The binder covers a surface of a MutT-like protein from Photobacterium where several loops surround a few strands, mixing aromatic and proline side chains with charged ones.

The target sequence is: MSPRLSIRAVFYKDDKILLCKHHDDRGFWYITPGGGVEHGETLEDAFHREIKEEVGLQAEMGKVLCIRDLISDRQPTSYLPNHFHQVEIFVEGINPIFTHEPHKMDPAQIGYEWIKLDDLPSLLFFPSSLVDIFQHKNFSNIYLGHKL

The starting design, a helical minibinder of 92 residues, is: GIVEAFIELLESFFQELGEGKVEAEALNDVIAALVKMPPEEKVKLMRNKEFKDLLNKYLDSENEAVQSAAYDYIARAFYIFHRIEQALEAEQ

Folding the sequences together gives this model.
């Protein structure tokens, strides 16, 4: 059984970060644009596909900012099955151009927003363990290990 | 009940995908059903042994499309359940 590979796009503009906005019974929650890498895709292919589908934008892929594992066997939770392993790669997005034709992908997603970095700790951002890294742009350690 | 109906829906999706009767995109309908589930039922679901056993069964599938869909379901549902877990911790 191979780990699932996921790509996430990180766009900064001034003091804001671009996030996909989701809604449920208890309010809003936010994640970076992205998703699973399909068989036969490079990371760059998946980056372009995901930002077009979720946000309706074109951009250049920049450098890798950080990488985390999500490994259920290393941290017991009530909500992950055993033997789940995902590697999530966060990459810089450069020079976004909005086409205004998002292909709504996830049922909970209602849109996207530029979120002030100062507000990030007060929002429900996932992965929640990485809030400080994204808020302060602290990418000095690329590989983060297992993070929930 | 709602939890049992959802487990049946999820199992049916994996079975039909493995039989070639549906496409992987049909997973969106399953995720939509999860999103609409009342919060108390989501809590019951995420703690349900049959549900967890079902996910583990399909994570071990020899059918690559089914295994990939199981991973994709978990990755997408994870944020929904993680949010619920955080809300429960805040209520303590």
């Amino acid at each position: 059984m191979s780990p699932r590979l996921s790509i996430r796009a990180v766009f900064y503009k001034d003091d804001k970060i671009l996030l996909c906005k989701h809604h449920d019974d208890r309010g809003f929650w936010y994640i970076t644009p992205g998703g699973g890498v399909e068989h036969g895709e490079t990371l760059e292919d998946a980056f372009h596909r995901e930002i077009k589908e979720e946000v309706g934008l074109q951009a250049e892929m920049g450098k890798v900012l950080c990488i985390r594992d999500l490994i259920s066997d290393r941290q017991p939770t009530s909500y992950l099955p055993n033997h789940f392993h995902q590697v999530e790669i966060f990459v810089e997005g450069i020079n976004p151009i909005f086409t205004h034709e998002p292909h709504k992908m996830d049922p909970a997603q209602i849109g996207y927003e530029w979120i002030k970095l100062d507000d990030l700790p007060s929002l429900l951002f996932f992965p929640s363990s990485l809030v400080d890294i994204f808020q302060h742009k602290n990418f000095s350690n690329i590989y983060l290990g297992h993070k929930l | 009940g709602i939890v049992e109906a959802f487990i049946e829906l999820l199992e049916s999706f994996f079975q039909e995908l493995g039989e070639g009767k549906v496409e992987a995109e049909a997973l969106n309908d399953v995720i939509a059903a999860l999103v609409k589930m009342p919060p108390e039922e989501k809590v019951k679901l995420m703690r349900n042994k049959e549900f967890k056993d079902l996910l583990n069964k399909y994570l071990d599938s020899e059918n690559e499309a089914v295994q990939s869909a199981a991973y994709d379901y978990i990755a997408r549902a994870f944020y929904i359940f993680h949010r619920i877990e955080q809300a429960l911790e805040a209520e303590q």

Binder helix 5 supplies most of the interface, with support from helices 2, 3 and 4. Every structure and outcome here is computed, not measured. Each variant is built on the running best, initially the starting design, and compared with it.

Modelling suggests that Leu59→Trp leaves recognition of the target about the same. On binder helix 4, the leucine rests against target Met1 and Pro81. Tryptophan keeps both, reaches target His83 and hydrogen-bonds to the backbone of target Asn82. There seems to be room for a large ring, but the added contacts bring no clear benefit, and leucine stays.

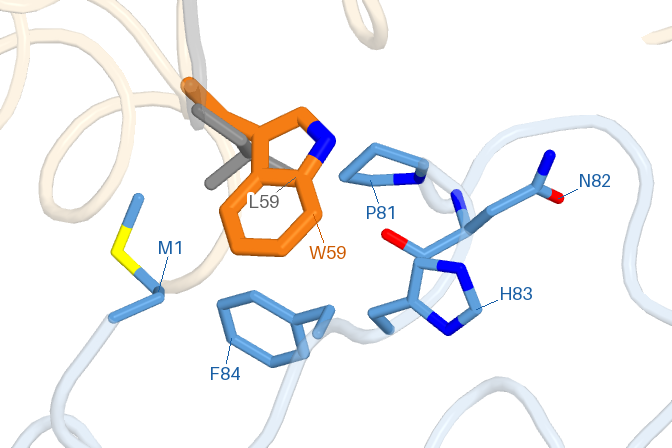
Leu59→Trp beside target Met1, Pro81, Asn82 and His83, with the old side chain gray, the new one orange and target residues blue. These views use one predicted model apiece and draw its polar contacts as dashes; only those that persist from model to model count as bonds in the text.

Asn56→Glu + Ile74→Arg + Arg83→Ile is flagged for a large predicted loss of affinity. The variant cannot be placed reliably, so only the old contacts guide us. Binder Asn56 bonds to the backbone of target Asn82, binder Ile74 lies against target Pro81 and Phe84, and binder Arg83 pairs with target Asp24. Charging a nonpolar contact and removing a salt bridge could both hurt.

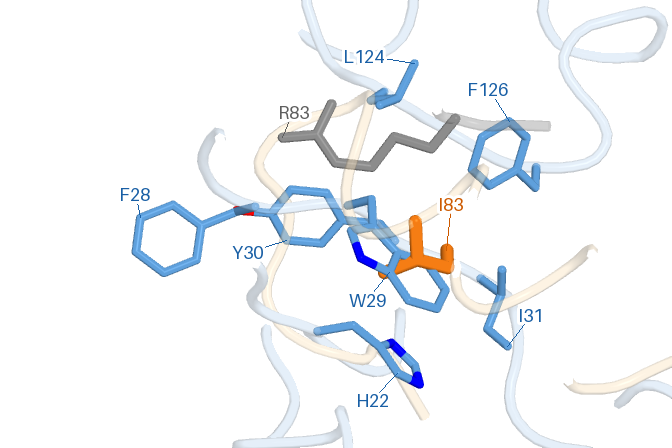
Arg83→Ile, laid onto the earlier design's pose, near target Trp29, Leu124 and Phe126.

For Asn56→Trp + Asp72→Gln, predicted affinity is compromised. Again there is no trustworthy pose. Tryptophan brings bulk to a small polar contact with the target backbone, while neutral glutamine cannot reproduce the salt bridge from binder Asp72 to target Arg4. Either could be responsible.

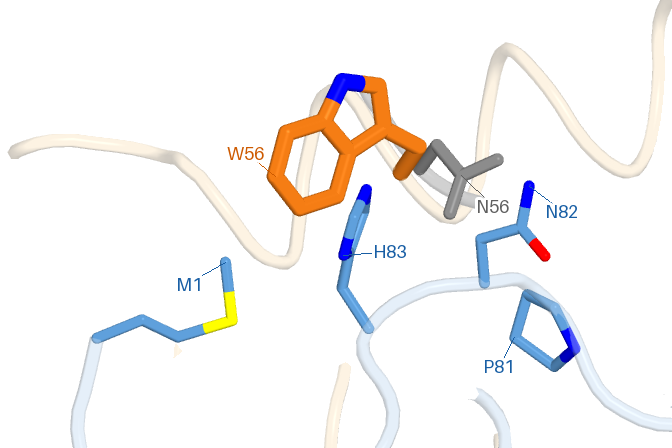
Asn56→Trp near target Pro81, Asn82 and His83.

For binding to the target, Glu85→Arg is predicted to be harmful. This helix 5 glutamate hydrogen-bonds to target Ser78 and leans on target Tyr79. A longer, positive side chain presumably suits that arrangement poorly, though the modelled complex is too uncertain to show where arginine goes.

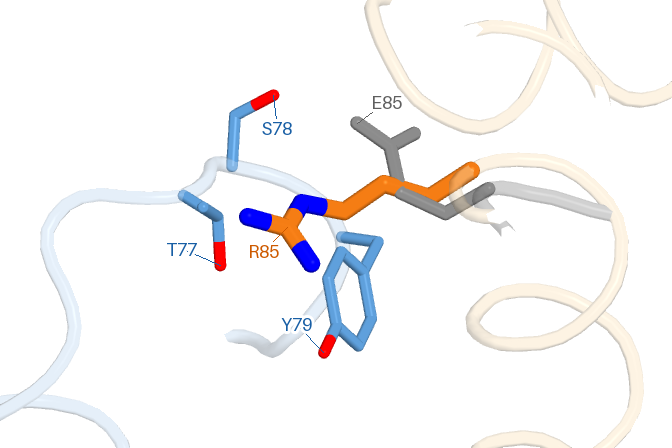
Glu85→Arg beside target Thr77, Ser78 and Tyr79.

Basically, Tyr71→Gly pushes predicted binding upward. The helix 5 tyrosine touches target Met1, Arg4 and Phe84 and bonds to the backbone of target Ser2, whereas glycine only grazes Arg4 and Phe84. Lost contacts hardly explain a gain, but binder Leu59 now reaches target Phe84, so perhaps the ring keeps its neighbours from settling. This becomes the running best.

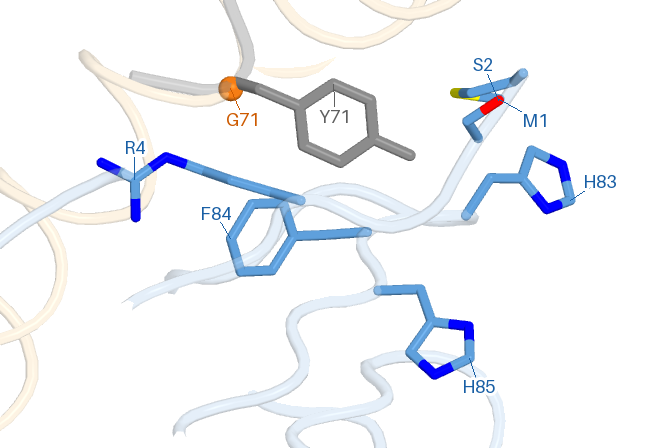
Tyr71→Gly among target Met1, Ser2, Arg4 and Phe84.

With Pro39→Tyr + Asn56→Ser, computed affinity improves over the running best. On binder helix 3, position 39 trades contact with target Asp25 for contact with target Arg26, and aromatic rings are generally good partners for arginine. Binder Ser56 keeps the bond to the backbone of target Asn82 with a shorter side chain. The credit cannot be divided, and both replacements are carried forward.

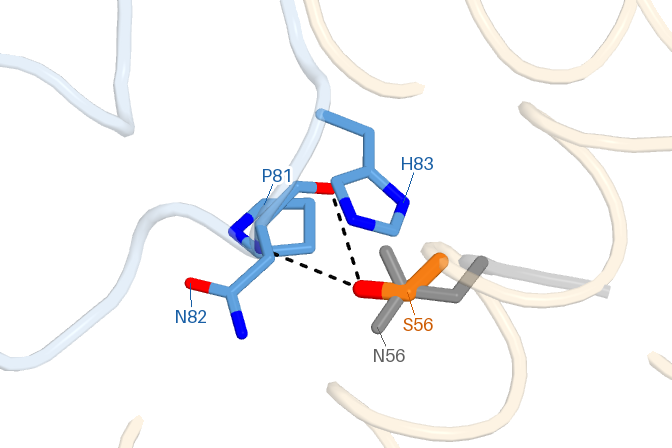
Asn56→Ser next to target Pro81, Asn82 and His83.

The model suggests that Ala75→Trp + Arg76→His greatly hinders recognition of the target. Binder Ala75 sits against target Arg4, while tryptophan extends to target Arg8, Phe84, Gln86 and Glu88. Histidine still touches target Asp106 but lacks arginine's salt bridge to it. Binder Phe78 and His82 also lose target Leu148, so the bulky ring may displace helix 5 just as a charge anchor disappears.

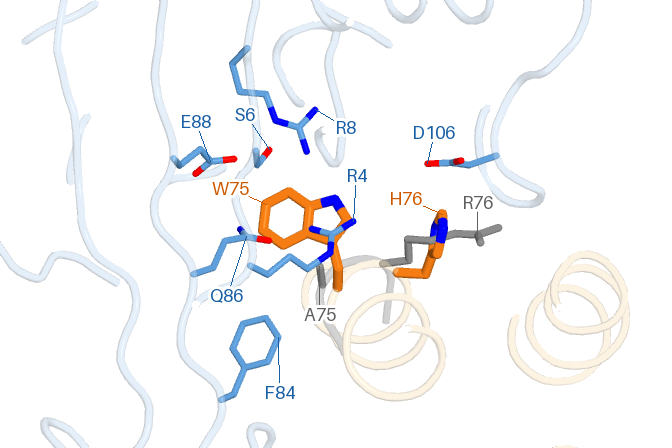
Ala75→Trp + Arg76→His with target Arg4, Arg8, Phe84, Gln86, Glu88 and Asp106.

Ile31→Met + Phe78→Glu + Tyr79→Pro is flagged for a predicted gain in affinity. Binder position 31 stays on target Pro107. Glutamate keeps the phenylalanine's contacts with target Tyr79 and Leu80 but gives up Leu70 and Leu148. Proline retains target Ile31 and Phe126, losing target Trp29 and a hydrogen bond to target Arg8. Meanwhile, new hydrogen bonds join binder Lys52 to the backbone of target Thr77 and binder His82 to target Tyr79. The smaller helix 5 side chains may allow better seating, though no replacement is isolated. All three enter the running best.

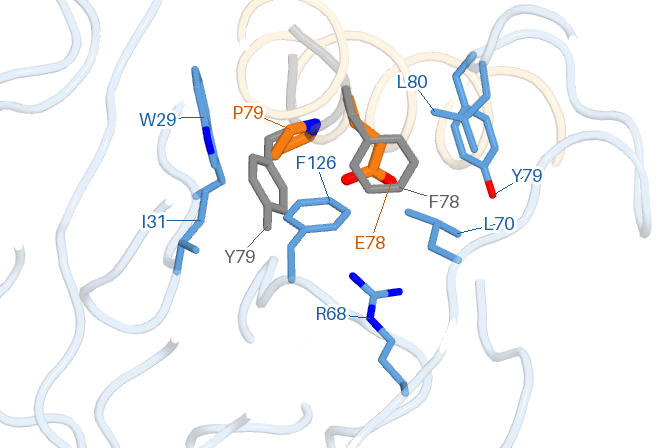
Phe78→Glu + Tyr79→Pro facing target Trp29, Ile31, Leu70, Tyr79, Leu80 and Phe126.

For Gln86→Leu, predicted affinity is essentially unaltered. Toward the end of binder helix 5, a hydrogen bond to target Ser128 gives way to nonpolar contact with target Phe126. It looks like an even trade, and glutamine stays.

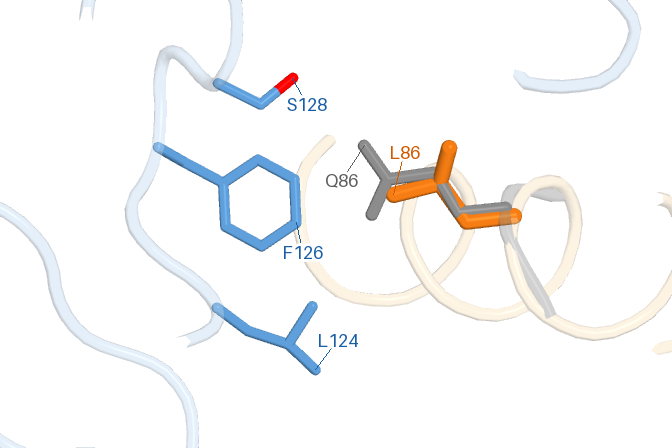
Gln86→Leu near target Leu124, Phe126 and Ser128.

In terms of modelled binding, Asn28→Gly + Tyr39→Lys + Leu59→Ile is harmful. Binder position 28 only brushes target Pro107 either way, and isoleucine keeps target His83 and Phe84 while adding Met1. Lysine, however, puts a positive charge beside target Arg26, which binder Arg83 now approaches too. Repulsion is a plausible cause, although the other replacements may contribute.

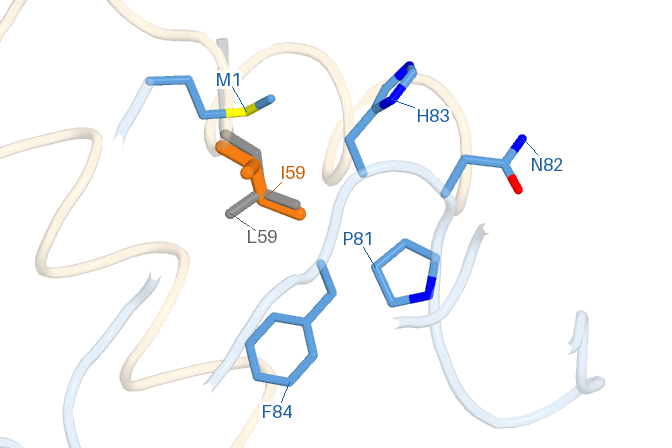
Leu59→Ile beside target Met1, His83 and Phe84.

Put simply, Leu59→Ile + Arg83→Asp pushes predicted binding downward. Isoleucine again adds target Met1 to its contacts. Binder Arg83 bridges to target Asp24 and lies along target Trp29 and Phe126, whereas aspartate pairs with target Arg26 and touches target Leu124. The new salt bridge may not repay the lost one and the aromatic contacts, but the isoleucine cannot be cleared of blame.

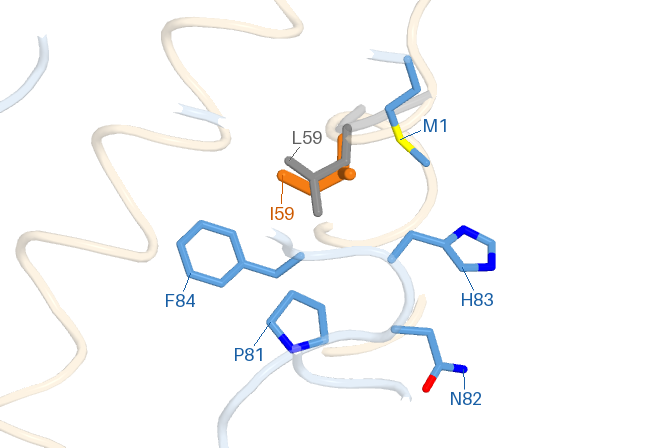
Leu59→Ile with target Met1 and the loop from Pro81 to Phe84.

With Gly71→Tyr, computed affinity falls below the running best. The restored ring regains its old partners and adds target His85, but binder Leu59 loses target His83, and a salt bridge between binder Lys42 and target Asp24 breaks. Glycine is thus favored over tyrosine in two different backgrounds, despite touching much less of the target.

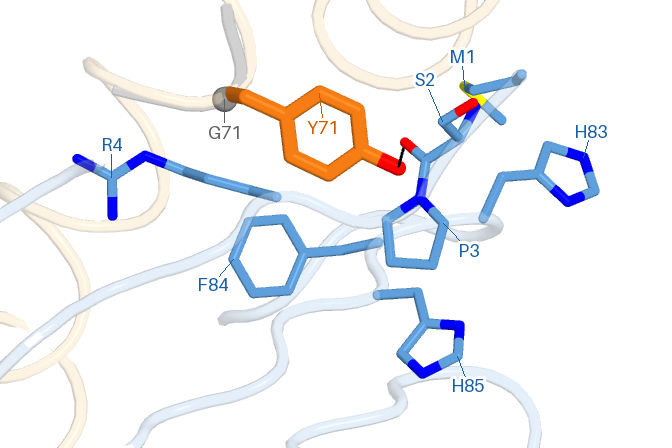
Gly71→Tyr among target Met1, Ser2, Arg4, Phe84 and His85.

Modelling suggests that Ala32→Val + Met46→Asn + Glu78→Trp hinders recognition of the target. Valine keeps alanine's contact with target Pro107. Asparagine exchanges methionine's packing against target Ser78 and Tyr79 for a bond to the backbone of that serine. Tryptophan adds target Leu70 to glutamate's contacts, yet binder Lys42, Lys52 and Gln86 each lose a polar link. Added bulk at 78 or lost packing at 46 may unsettle the fit.

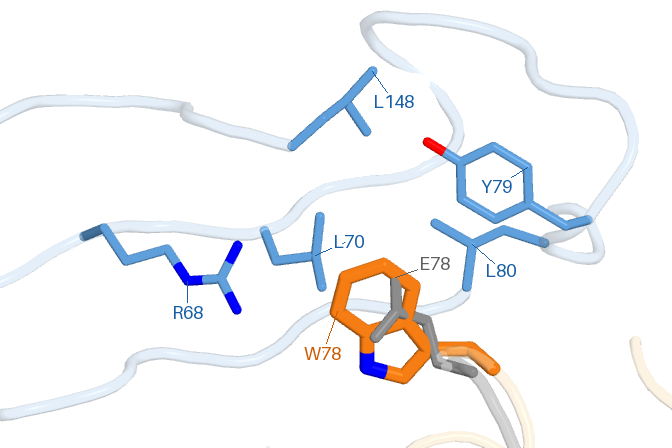
Glu78→Trp near target Leu70, Tyr79, Leu80 and Leu148.

The flag on Val35→Ala + Ser56→Arg + Gln86→Arg is a predicted loss of affinity. Alanine scarcely reaches target Ala108, where valine rests. Binder Arg56 lies against target Asn82 and His83 without serine's backbone hydrogen bond, while binder Arg86 preserves the bond to target Ser128. The first two replacements therefore look the likelier culprits.

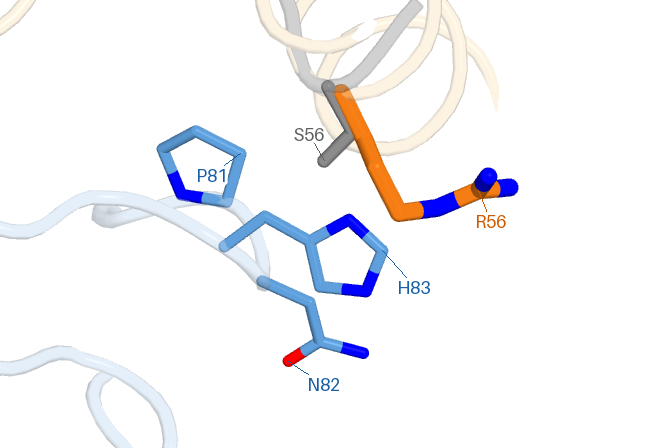
Ser56→Arg next to target Pro81, Asn82 and His83.

For Tyr39→Gln + Arg83→Asp, predicted affinity is severely compromised. The binder backbone at 39 still bonds to target Asp25, but the ring's contact with target Arg26 is gone. Aspartate again pairs with that arginine and leaves target Asp24, Trp29 and Phe126, and binder Ile80 loses target Trp29 as well. Both replacements disturb the same target region, which might explain the size of the drop.

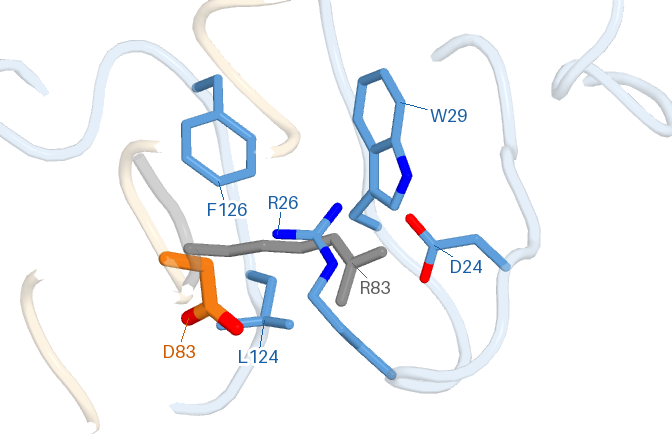
Arg83→Asp among target Asp24, Arg26, Trp29, Leu124 and Phe126.

For binding to the target, Met31→Asp + Phe81→Leu + His82→Met is expected to be very harmful. Aspartate still meets target Pro107, but sets a charge against a nonpolar ring. Leucine and methionine both keep touching target Tyr79, though two aromatic partners and the histidine's hydrogen bond to it are gone. The neighbours are much the same, so a poorer chemical match is a reasonable inference.

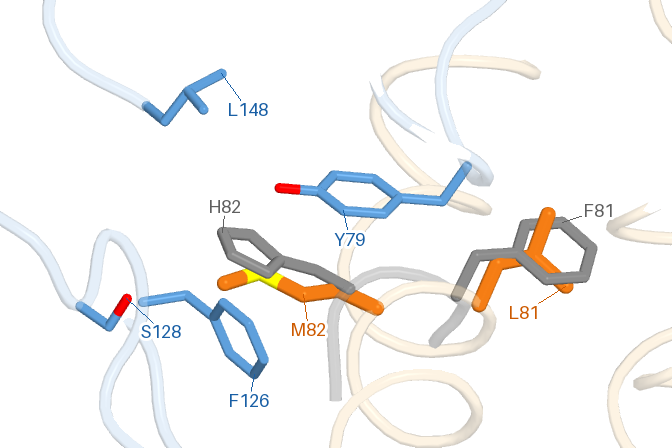
Phe81→Leu + His82→Met beside target Tyr79 and Phe126.

In short, Gln67→Met + His82→Arg + Arg83→Thr moves computed binding downward. Binder position 67 remains at the fringe, near target Met1 and Ser2. Arginine at 82 keeps histidine's contacts and adds a hydrogen bond to target Ser128. Threonine still touches target Trp29 and Phe126 but cannot form the salt bridge to target Asp24, so moving the positive charge one place along apparently does not compensate.

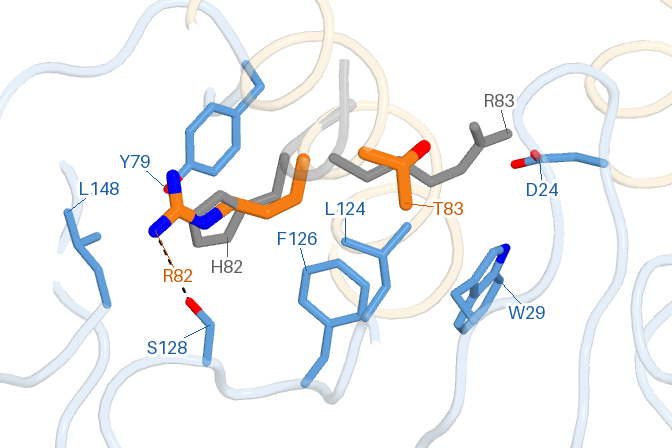
His82→Arg + Arg83→Thr with target Asp24, Trp29, Tyr79, Phe126 and Ser128.

With Asp72→Lys, predicted affinity is diminished relative to the running best. This helix 5 aspartate forms a salt bridge with target Arg4. Lysine still touches the arginine, but carries the same charge. Since this replacement comes alone, it is good evidence that the site prefers an acid.

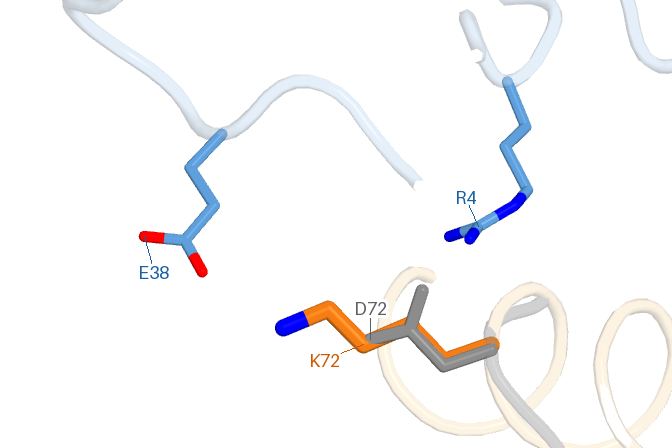
Asp72→Lys near target Arg4 and Glu38.

The best design overall carries Ile31→Met + Pro39→Tyr + Asn56→Ser + Tyr71→Gly + Phe78→Glu + Tyr79→Pro. It is predicted to bind far better than the start, and its interface is modelled with confidence.

Its sequence is: GIVEAFIELLESFFQELGEGKVEAEALNDVMAALVKMPYEEKVKLMRNKEFKDLLSKYLDSENEAVQSAAGDYIARAEPIFHRIEQALEAEQ

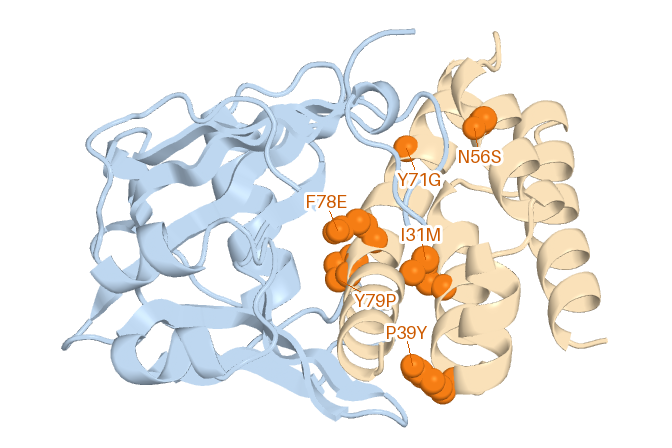
The whole final complex, with the target pale blue, the binder pale orange and side chains that differ from the start as orange spheres.

The predictions favor a binder whose helix 5 answers the target's charges, with Asp72 opposite target Arg4, Arg76 opposite target Asp106, and Arg83 opposite target Asp24. Of these, only position 72 is tested alone, although every variant that replaces either arginine fares worse. Around target Tyr79, they favor the nonpolar and aromatic packing of binder Met46 and Phe81, together with the hydrogen bonds of binder His82 and Glu85.

Elsewhere on helix 5, the favored side chains are modest in size: glycine at 71 and, on the weaker evidence of combined replacements, alanine at 75, glutamate at 78 and proline at 79. On the supporting helices, the best design has nonpolar residues at 31, 32 and 35 against target Pro107 and Ala108, an aromatic at 39 beside target Arg26, and a small hydrogen-bonding residue at 56. Binder position 59 tolerates tryptophan, and 86 tolerates leucine.

The predictions argue against a positive charge facing target Arg4 or replacing binder Glu85 and, more tentatively, against lysine beside target Arg26, charges on the nonpolar contacts at binder 31 and 74, and bulk at binder 56 or 75. Many losing variants also break the salt bridge from binder Lys42 to target Asp24 without changing that lysine, so a replacement is best judged by its modelled effect on the whole interface.